# Minibinder recognition of a plasmid maintenance system killer protein

The target is a plasmid maintenance system killer protein from unclassified Candidatus Hydrogenedentes.

Target sequence, possibly a single domain: MHVEFANKTLREFYEDWKKVRRKWGNVVARKYVERINIIKSVRDFEELQLLPGLGVHKLIGDRKGSWAMKLTGQHRLIFSIQQEQFEIVLVEEVSKHYDG

Starting minibinder sequence: QSFSREEIYDILSRFFKEVGIPERQLEMMMSAPEFDDEFGEGSDISILLRLAMKRRRAAAAAQ

Predicted complex (target, then binder):
Amino acid sequence: MHVEFANKTLREFYEDWKKVRRKWGNVVARKYVERINIIKSVRDFEELQLLPGLGVHKLIGDRKGSWAMKLTGQHRLIFSIQQEQFEIVLVEEVSKHYDG
Amino acid sequence: QSFSREEIYDILSRFFKEVGIPERQLEMMMSAPEFDDEFGEGSDISILLRLAMKRRRAAAAAQ
């Protein structure tokens, strides 16, 4: 799928994970890059949801319309799906302690 | 028997080129300190390898 980023910082963290290691630690930084590469590698959102172990689920309340994917036990990747002519994943946030 | 580090690089570099992921992303992933420690079934690398093989099988079936 095509991936966009909500801001320049999130894009820069994907492009150079070393910049994010100090902020998130080595494990979260690596998972961030790897999970975005998985999103880029699937054909559509249905295929992403079928992959085991990612914990993809829809958010409610204040983040209604967004989705979460597990990065670690304590960190989540928050994203949304835009459906133009094809599905676009918008990476919105790396969140801590979110139980969506 | 599992894939060697060199075999993983060869498979994923081709796959990343096909899906439009820069090879630099693969180099960063494989240079991470935890790469050799978090190498198993259900790892993100194993998911990427399975997706790569799925695409290769689909391409072979379409010829």

All structures and binding effects described here are computed, not measured.

## The second helix and its flanks

Trial 1 makes F16S/Q25Y/M28H in the starting design, the first baseline. Binder F16 rests against target N37, Q25 touches target Y14 and hydrogen-bonds to its backbone, and M28 meets target E15 and W17. Predicted binding is greatly reduced. S16 loses contact, Y25 shifts to target V33, E34 and N37, and H28 keeps only W17. Removing an aromatic side chain and reshaping this helix face could both be costly.

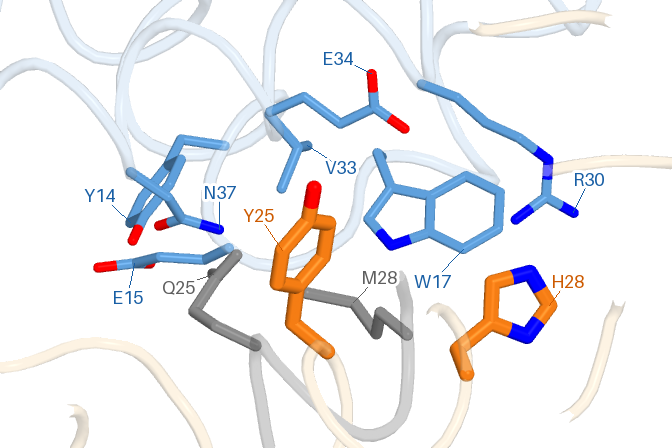
Q25Y/M28H near target Y14, W17, V33 and N37, with old side chains gray, new ones orange and target residues blue. Only one of the repeated predictions is pictured each time, with dashes for its possible hydrogen bonds; only those that persist from model to model count as bonds in the text.

Trial 2, R24E/E38Q, replaces binder R24, hydrogen-bonded to the backbone of target E15, and binder E38, salt-bridged to target R30. The variant underperforms in silico. Neither new residue holds a contact. Glutamate cannot donate arginine's hydrogen bond and glutamine has no charge, but the pair does not reveal which loss matters.

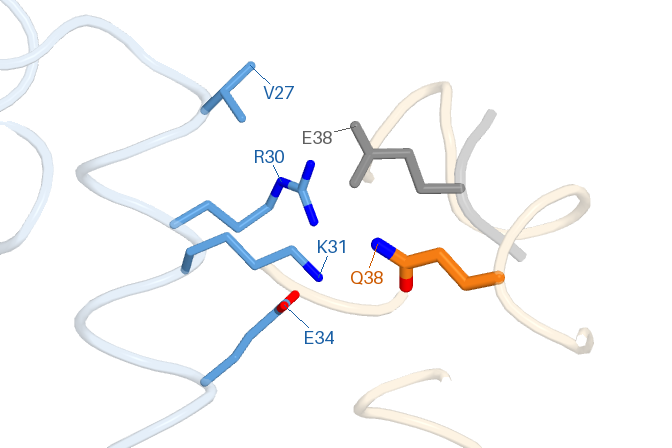
E38Q beside target V27, R30, K31 and E34.

Trial 3 combines Q25V/E38Q, altering the binder residues that engage target Y14 and R30. It ranks worse than the baseline. V25 lies against target V33 instead of Y14, and Q38 only grazes target K31 and E34. Giving up both original attachments together may be the problem.

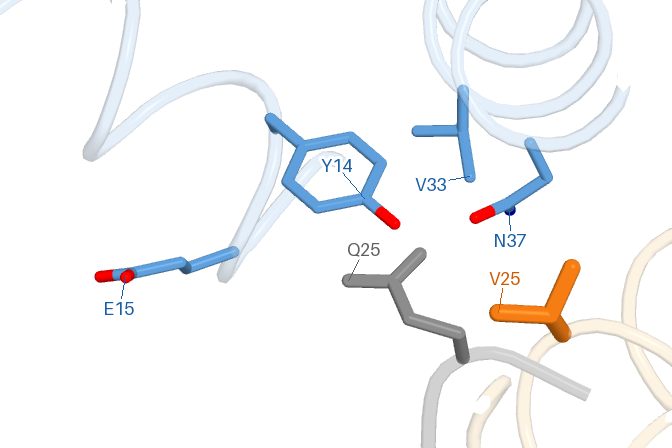
Q25V with target Y14, E15, V33 and N37.

Trial 4 introduces P33A/D36E/A58E. Binder P33 brushes target N26, while D36 and A58 have no lasting partner. Predicted binding is improved, and this design becomes the baseline. A33 and E36 stay clear of the target, but E58 forms a salt bridge with target R43. Binder R55 gains one with target E47, although R24 loses its backbone hydrogen bond. The new charge pairs are a plausible cause, and replacing proline may also steady the second helix.

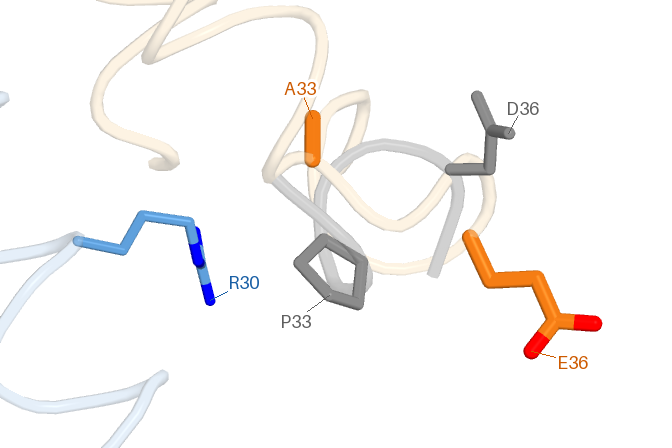
P33A/D36E near target R30, with the old binder laid onto the new pose.

## The surface around target N37 and S41

In trial 5, F15H exchanges a binder ring that leans on target S41. Predicted binding is essentially unchanged, and the baseline stays. H15 preserves the contact and adds a hydrogen bond to S41. Elsewhere, binder M29 leaves target N37 and binder E38 loses its salt bridge to target R30, so gains and losses may cancel.

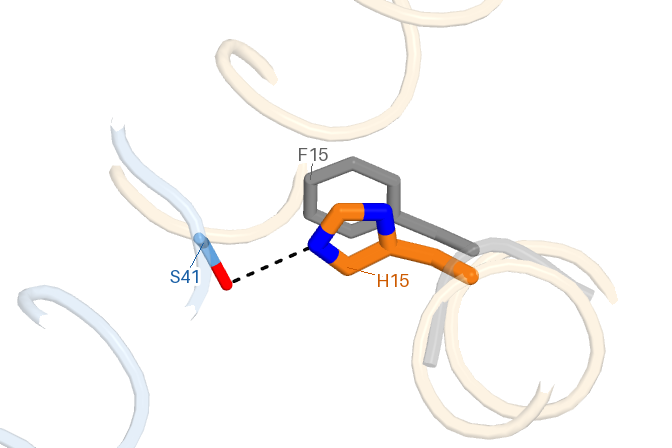
F15H next to target S41.

Trial 6 tests I21Y in the binder's first loop, where isoleucine sits against target N37 and K40. The design ranks far worse. Its placement on the target is too uncertain to assign contacts. One inference is that a site suited to a compact aliphatic group cannot accommodate tyrosine's ring.

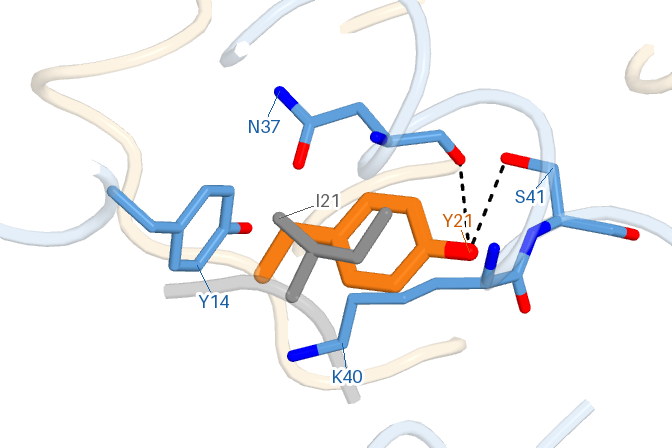
I21Y among target Y14, N37, K40 and S41.

Trial 7 places L51Q in the binder's third helix, where the leucine meets target V42 and the target's own L51. Predicted binding is reduced. Q51 touches target S41 instead, and the bridge from binder R55 to target E47 disappears. A polar amide is probably a poor partner for this hydrophobic patch.

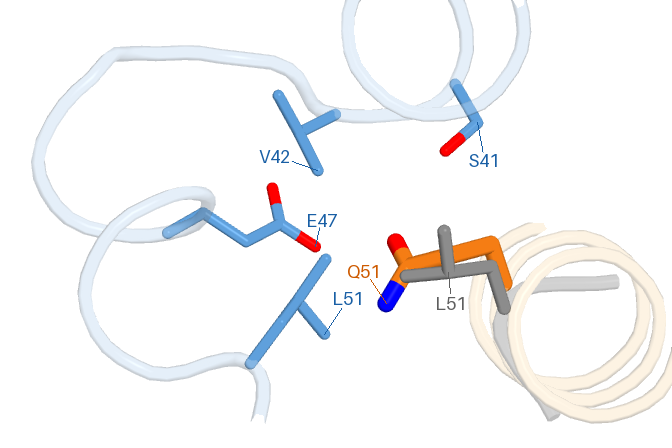
L51Q with target S41, V42, E47 and L51.

Trial 8, I45Y, enlarges a third-helix binder residue that only skims target E34. It underperforms the baseline in silico. Y45 finds no partner, binder M29 parts from target E34 and N37, and binder R55 loses its bridge to target E47. The ring may disturb the binder's own packing, an indirect effect that the contacts cannot confirm.

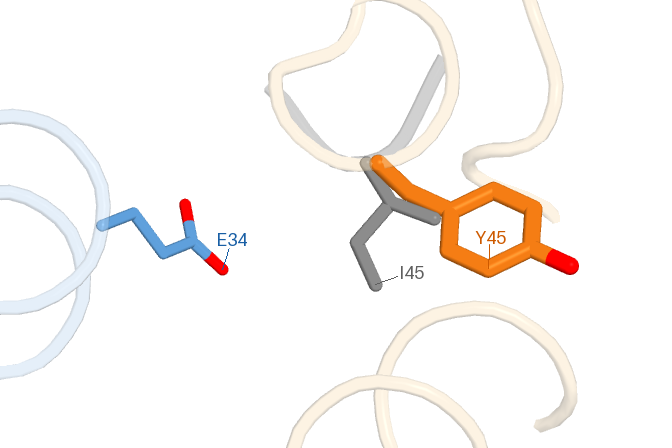
I45Y near target E34.

## The W17 and R30 edge and the neighboring charges

Trial 9 makes M28N/E38Q. In the baseline, binder M28 touches target W17 and V33, and binder E38 pairs with target R30. The variant outperforms it in silico and is carried forward. N28 retains W17, while Q38 and binder E36 both lie against R30. That salt bridge is evidently dispensable here. Because E38Q also appears in two variants that rank worse, the smaller residue at 28 may be what helps, though it is never tested alone.

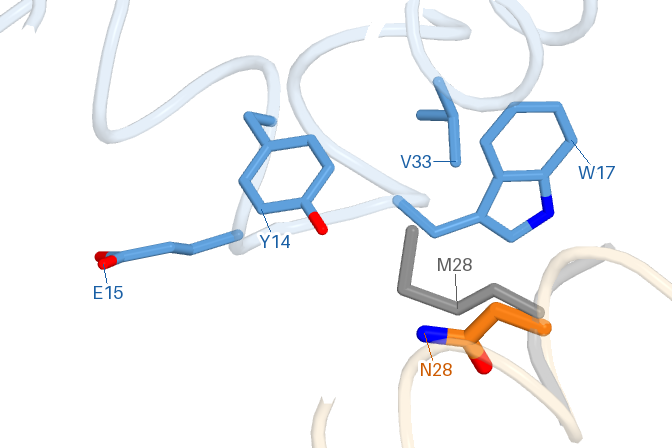
M28N beside target Y14, E15, W17 and V33.

Trial 10 pairs A33V/D44R. Binder A33 grazes target R30 and E34. Binder D44, in the third helix, bridges to target K31 and R35 and touches target I38 and the like-charged E34. Predicted binding is sharply reduced. The binder adopts a different pose, with V33 out of contact and R44 hydrogen-bonded to the backbone of target L50 and L51. Repulsion between the new arginine and the aspartate's former positive partners is the likeliest explanation.

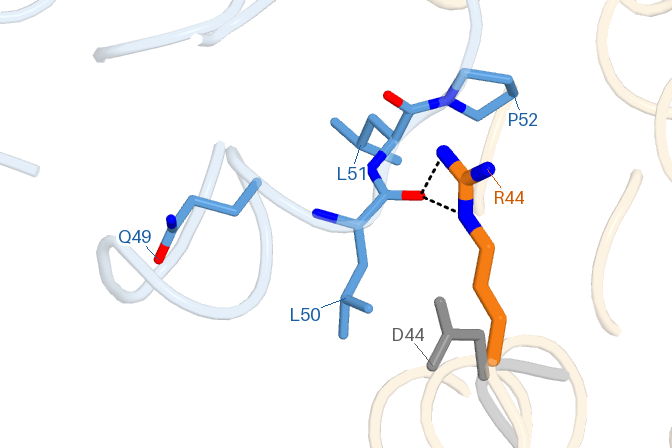
D44R with target Q49, L50, L51 and P52, the old binder laid onto the new pose.

## The ends of the interface

Trial 11 is A33W/K54R/R55F. Binder A33 has only glancing contact with target R30 and E34, whereas binder K54 and R55 both form salt bridges with target E47. R55 also lies along target R43 and hydrogen-bonds to the backbone of target S41. This combination ranks worse. Neither new aromatic residue engages the target, and R54 keeps the E47 bridge but approaches the positive R43. Losing the polar interactions of R55 probably contributes.

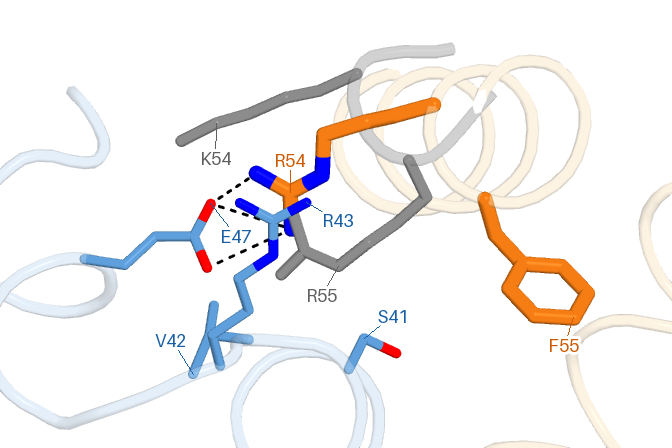
K54R/R55F facing target S41, V42, R43 and E47.

Trial 12 repeats F15H on the present baseline, where the binder's phenylalanine still touches target S41. This time predicted binding is reduced. H15 again hydrogen-bonds to S41, but binder F16 and M29 lose target N37, and binder A32 loses target W17. An added hydrogen bond apparently need not pay when other contacts loosen.

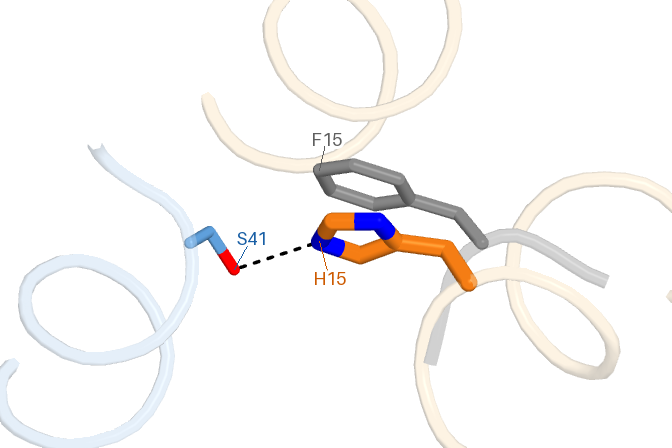
F15H against target S41.

Trial 13, K54R/R55Y, changes both binder residues that pair with target E47, including the one bonded to the backbone of target S41. The design underperforms by a wide margin in silico. R54 retains E47 while crowding target R43, Y55 has no stable partner, and binder L51 separates from target L51. As in trial 11, a ring seems unable to replace R55, although the shared K54R could also be harmful.

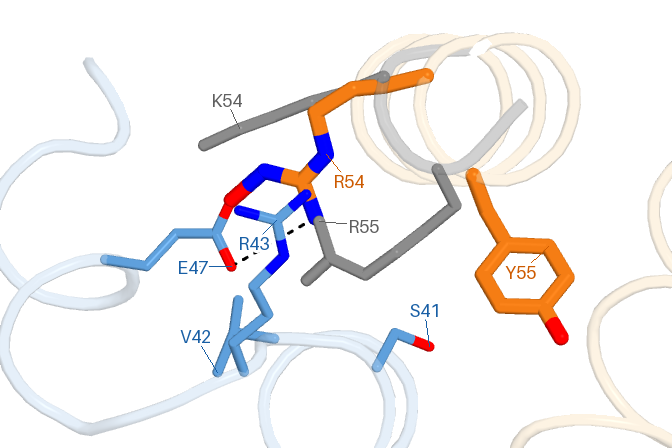
K54R/R55Y with target S41, V42, R43 and E47.

## The third helix and the partners of target R30

Trial 14 applies E36K/L48I/L51E. Binder E36 touches target R30, binder L48 covers target N37 and I38, and binder L51 meets target V42 and L51. Predicted binding is greatly reduced, and no reliable arrangement of the complex emerges. Lysine near an arginine, altered branching at 48 and a carboxylate on a hydrophobic patch are all possible liabilities. The last echoes trial 7.

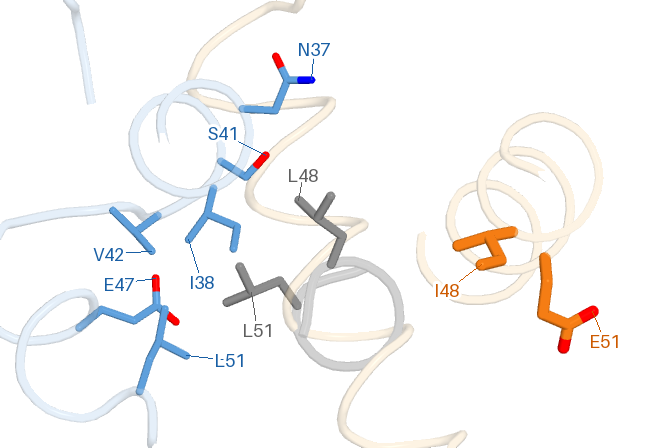
L48I/L51E near target N37, I38, V42 and L51, with the variant laid onto the earlier design's pose.

Trial 15 introduces Q25M/E36I/R55M. The original binder residues engage target Y14, target R30, and target S41, R43 and E47, respectively. The variant ranks far worse and cannot be placed on the target with confidence. Methionine at 55 can supply neither the salt bridge nor the backbone hydrogen bond, which fits the earlier results there, but any of the substitutions may share responsibility.

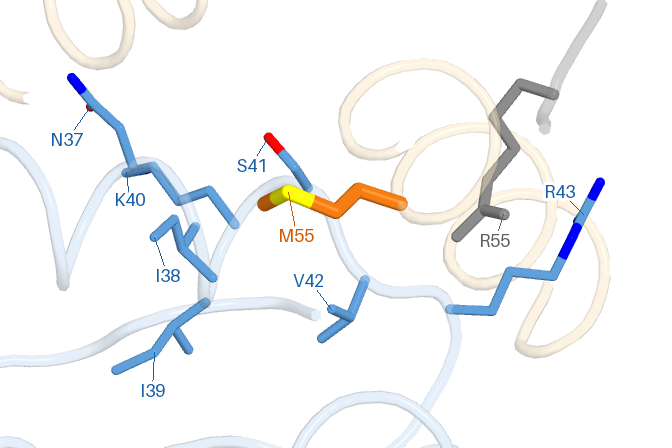
R55M near target K40, S41, V42 and R43, with the variant laid onto the earlier design's pose.

Trial 16 makes A32D/K54M/E58K. Binder A32 nestles against target W17 and R30, while binder K54 and E58 pair with target E47 and R43, respectively. Predicted binding is much reduced. D32 disengages, M54 scarcely reaches E47, and K58 sets a positive charge beside R43. Binder E34 gains a bridge to target R30, but this apparently cannot offset damage at both ends of the interface.

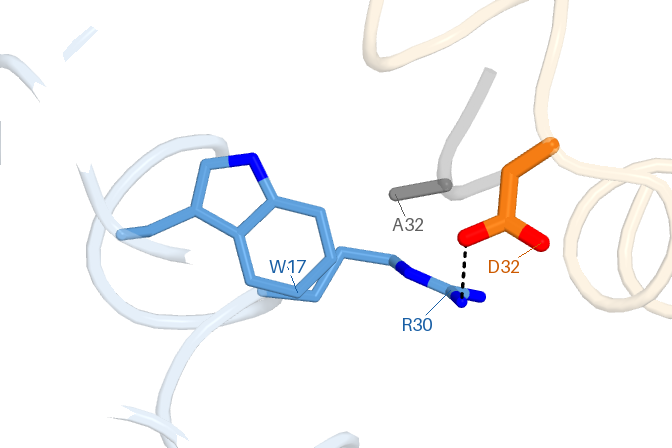
A32D beside target W17 and R30.

## The pocket of contacts along the second helix

Trial 17, A32Q/Q38Y, enlarges two binder residues that touch target R30, with A32 also meeting target W17. It underperforms in silico. Q32 keeps only a faint contact with R30, Y38 has none, and binder E36 loses R30 too. Together with trial 16, this suggests that position 32 suits a small nonpolar side chain, though neither trial isolates it.

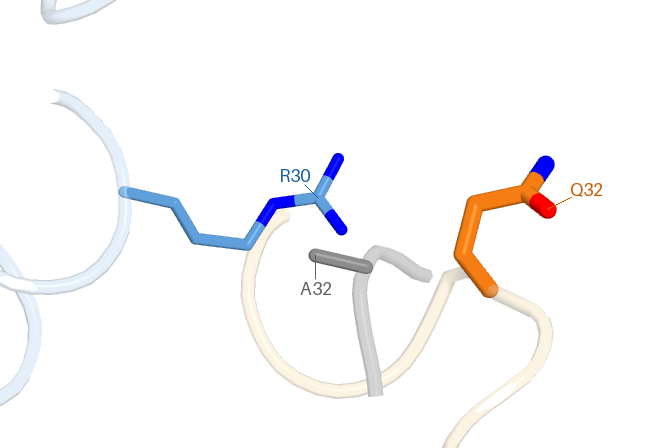
A32Q near target R30, with the old binder laid onto the new pose.

Trial 18 combines R14E/E36D. Binder R14, in the first helix, makes no persistent target contact, and binder E36 rests on target R30. The result ranks worse. D36 gains a salt bridge with R30, E14 remains unengaged, and binder F16 loses target N37. The contacts do not clearly explain the decline, which could arise from charge reversal within the binder.

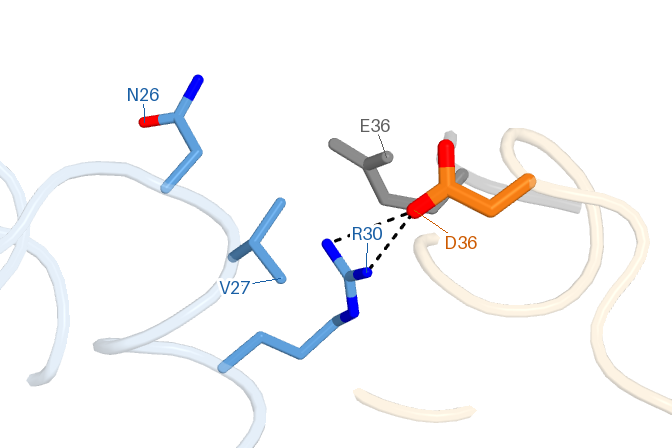
E36D with target N26, V27 and R30.

Trial 19 tests Q25V alone, replacing the binder glutamine that touches target Y14 and hydrogen-bonds to its backbone. Predicted binding is improved, and the substitution is kept. V25 gives up the hydrogen bond but stays against Y14, where a compact hydrophobic group plausibly fits well. In trial 3 the same valine meets target V33 instead, so its value appears to depend on the surrounding sequence.

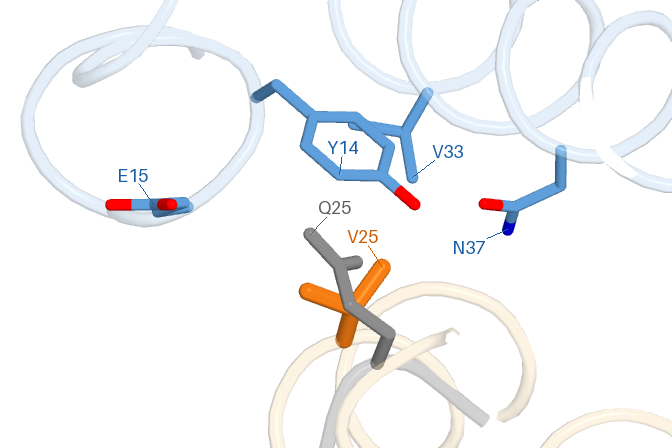
Q25V near target Y14, E15, V33 and N37.

## What the target asks of a binder

The best design carries Q25V/M28N/P33A/D36E/E38Q/A58E. It ranks far better than the start, and its interface is predicted with confidence.

Final sequence: QSFSREEIYDILSRFFKEVGIPERVLENMMSAAEFEDQFGEGSDISILLRLAMKRRREAAAAQ

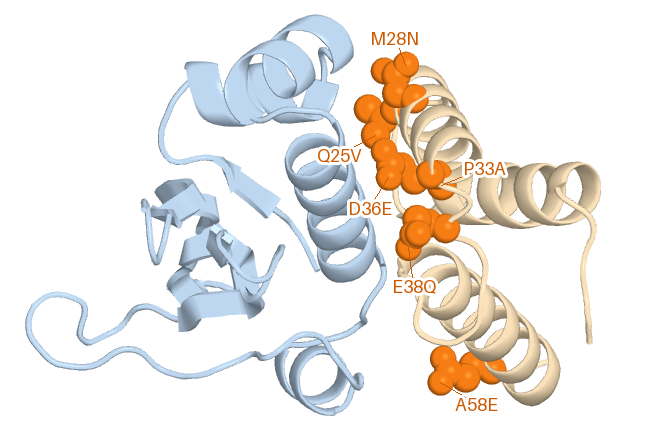
The final complex, with the target pale blue, the binder pale orange and side chains that differ from the start as orange spheres.

The predictions favor a largely hydrophobic center. Binder F15, F16, I21 and M29 cover target E34, N37, K40 and S41, while binder I47, L48 and L51 cover target I38, V42 and L51. Position 21 appears to need a compact aliphatic residue and position 51 a nonpolar one. Histidine at 15 brings no predicted advantage.

Along the second helix, modest side chains are favored: binder V25 against target Y14, N28 against target W17, and A32 between target W17 and R30. Binder E36 and Q38 flank R30 without needing a salt bridge to it.

The third helix is favored when its charges complement the target. That means acidic D44 for target K31 and R35, basic K54 and R55 for target E47, and acidic E58 for target R43, with R55 also bonding to the backbone of target S41. Much of this evidence comes from combined substitutions. The predictions argue against reversing the charge at 44 or 58, putting uncharged residues at 55, placing tyrosine at 21 or 45, and pursuing a new polar bond at the expense of existing packing.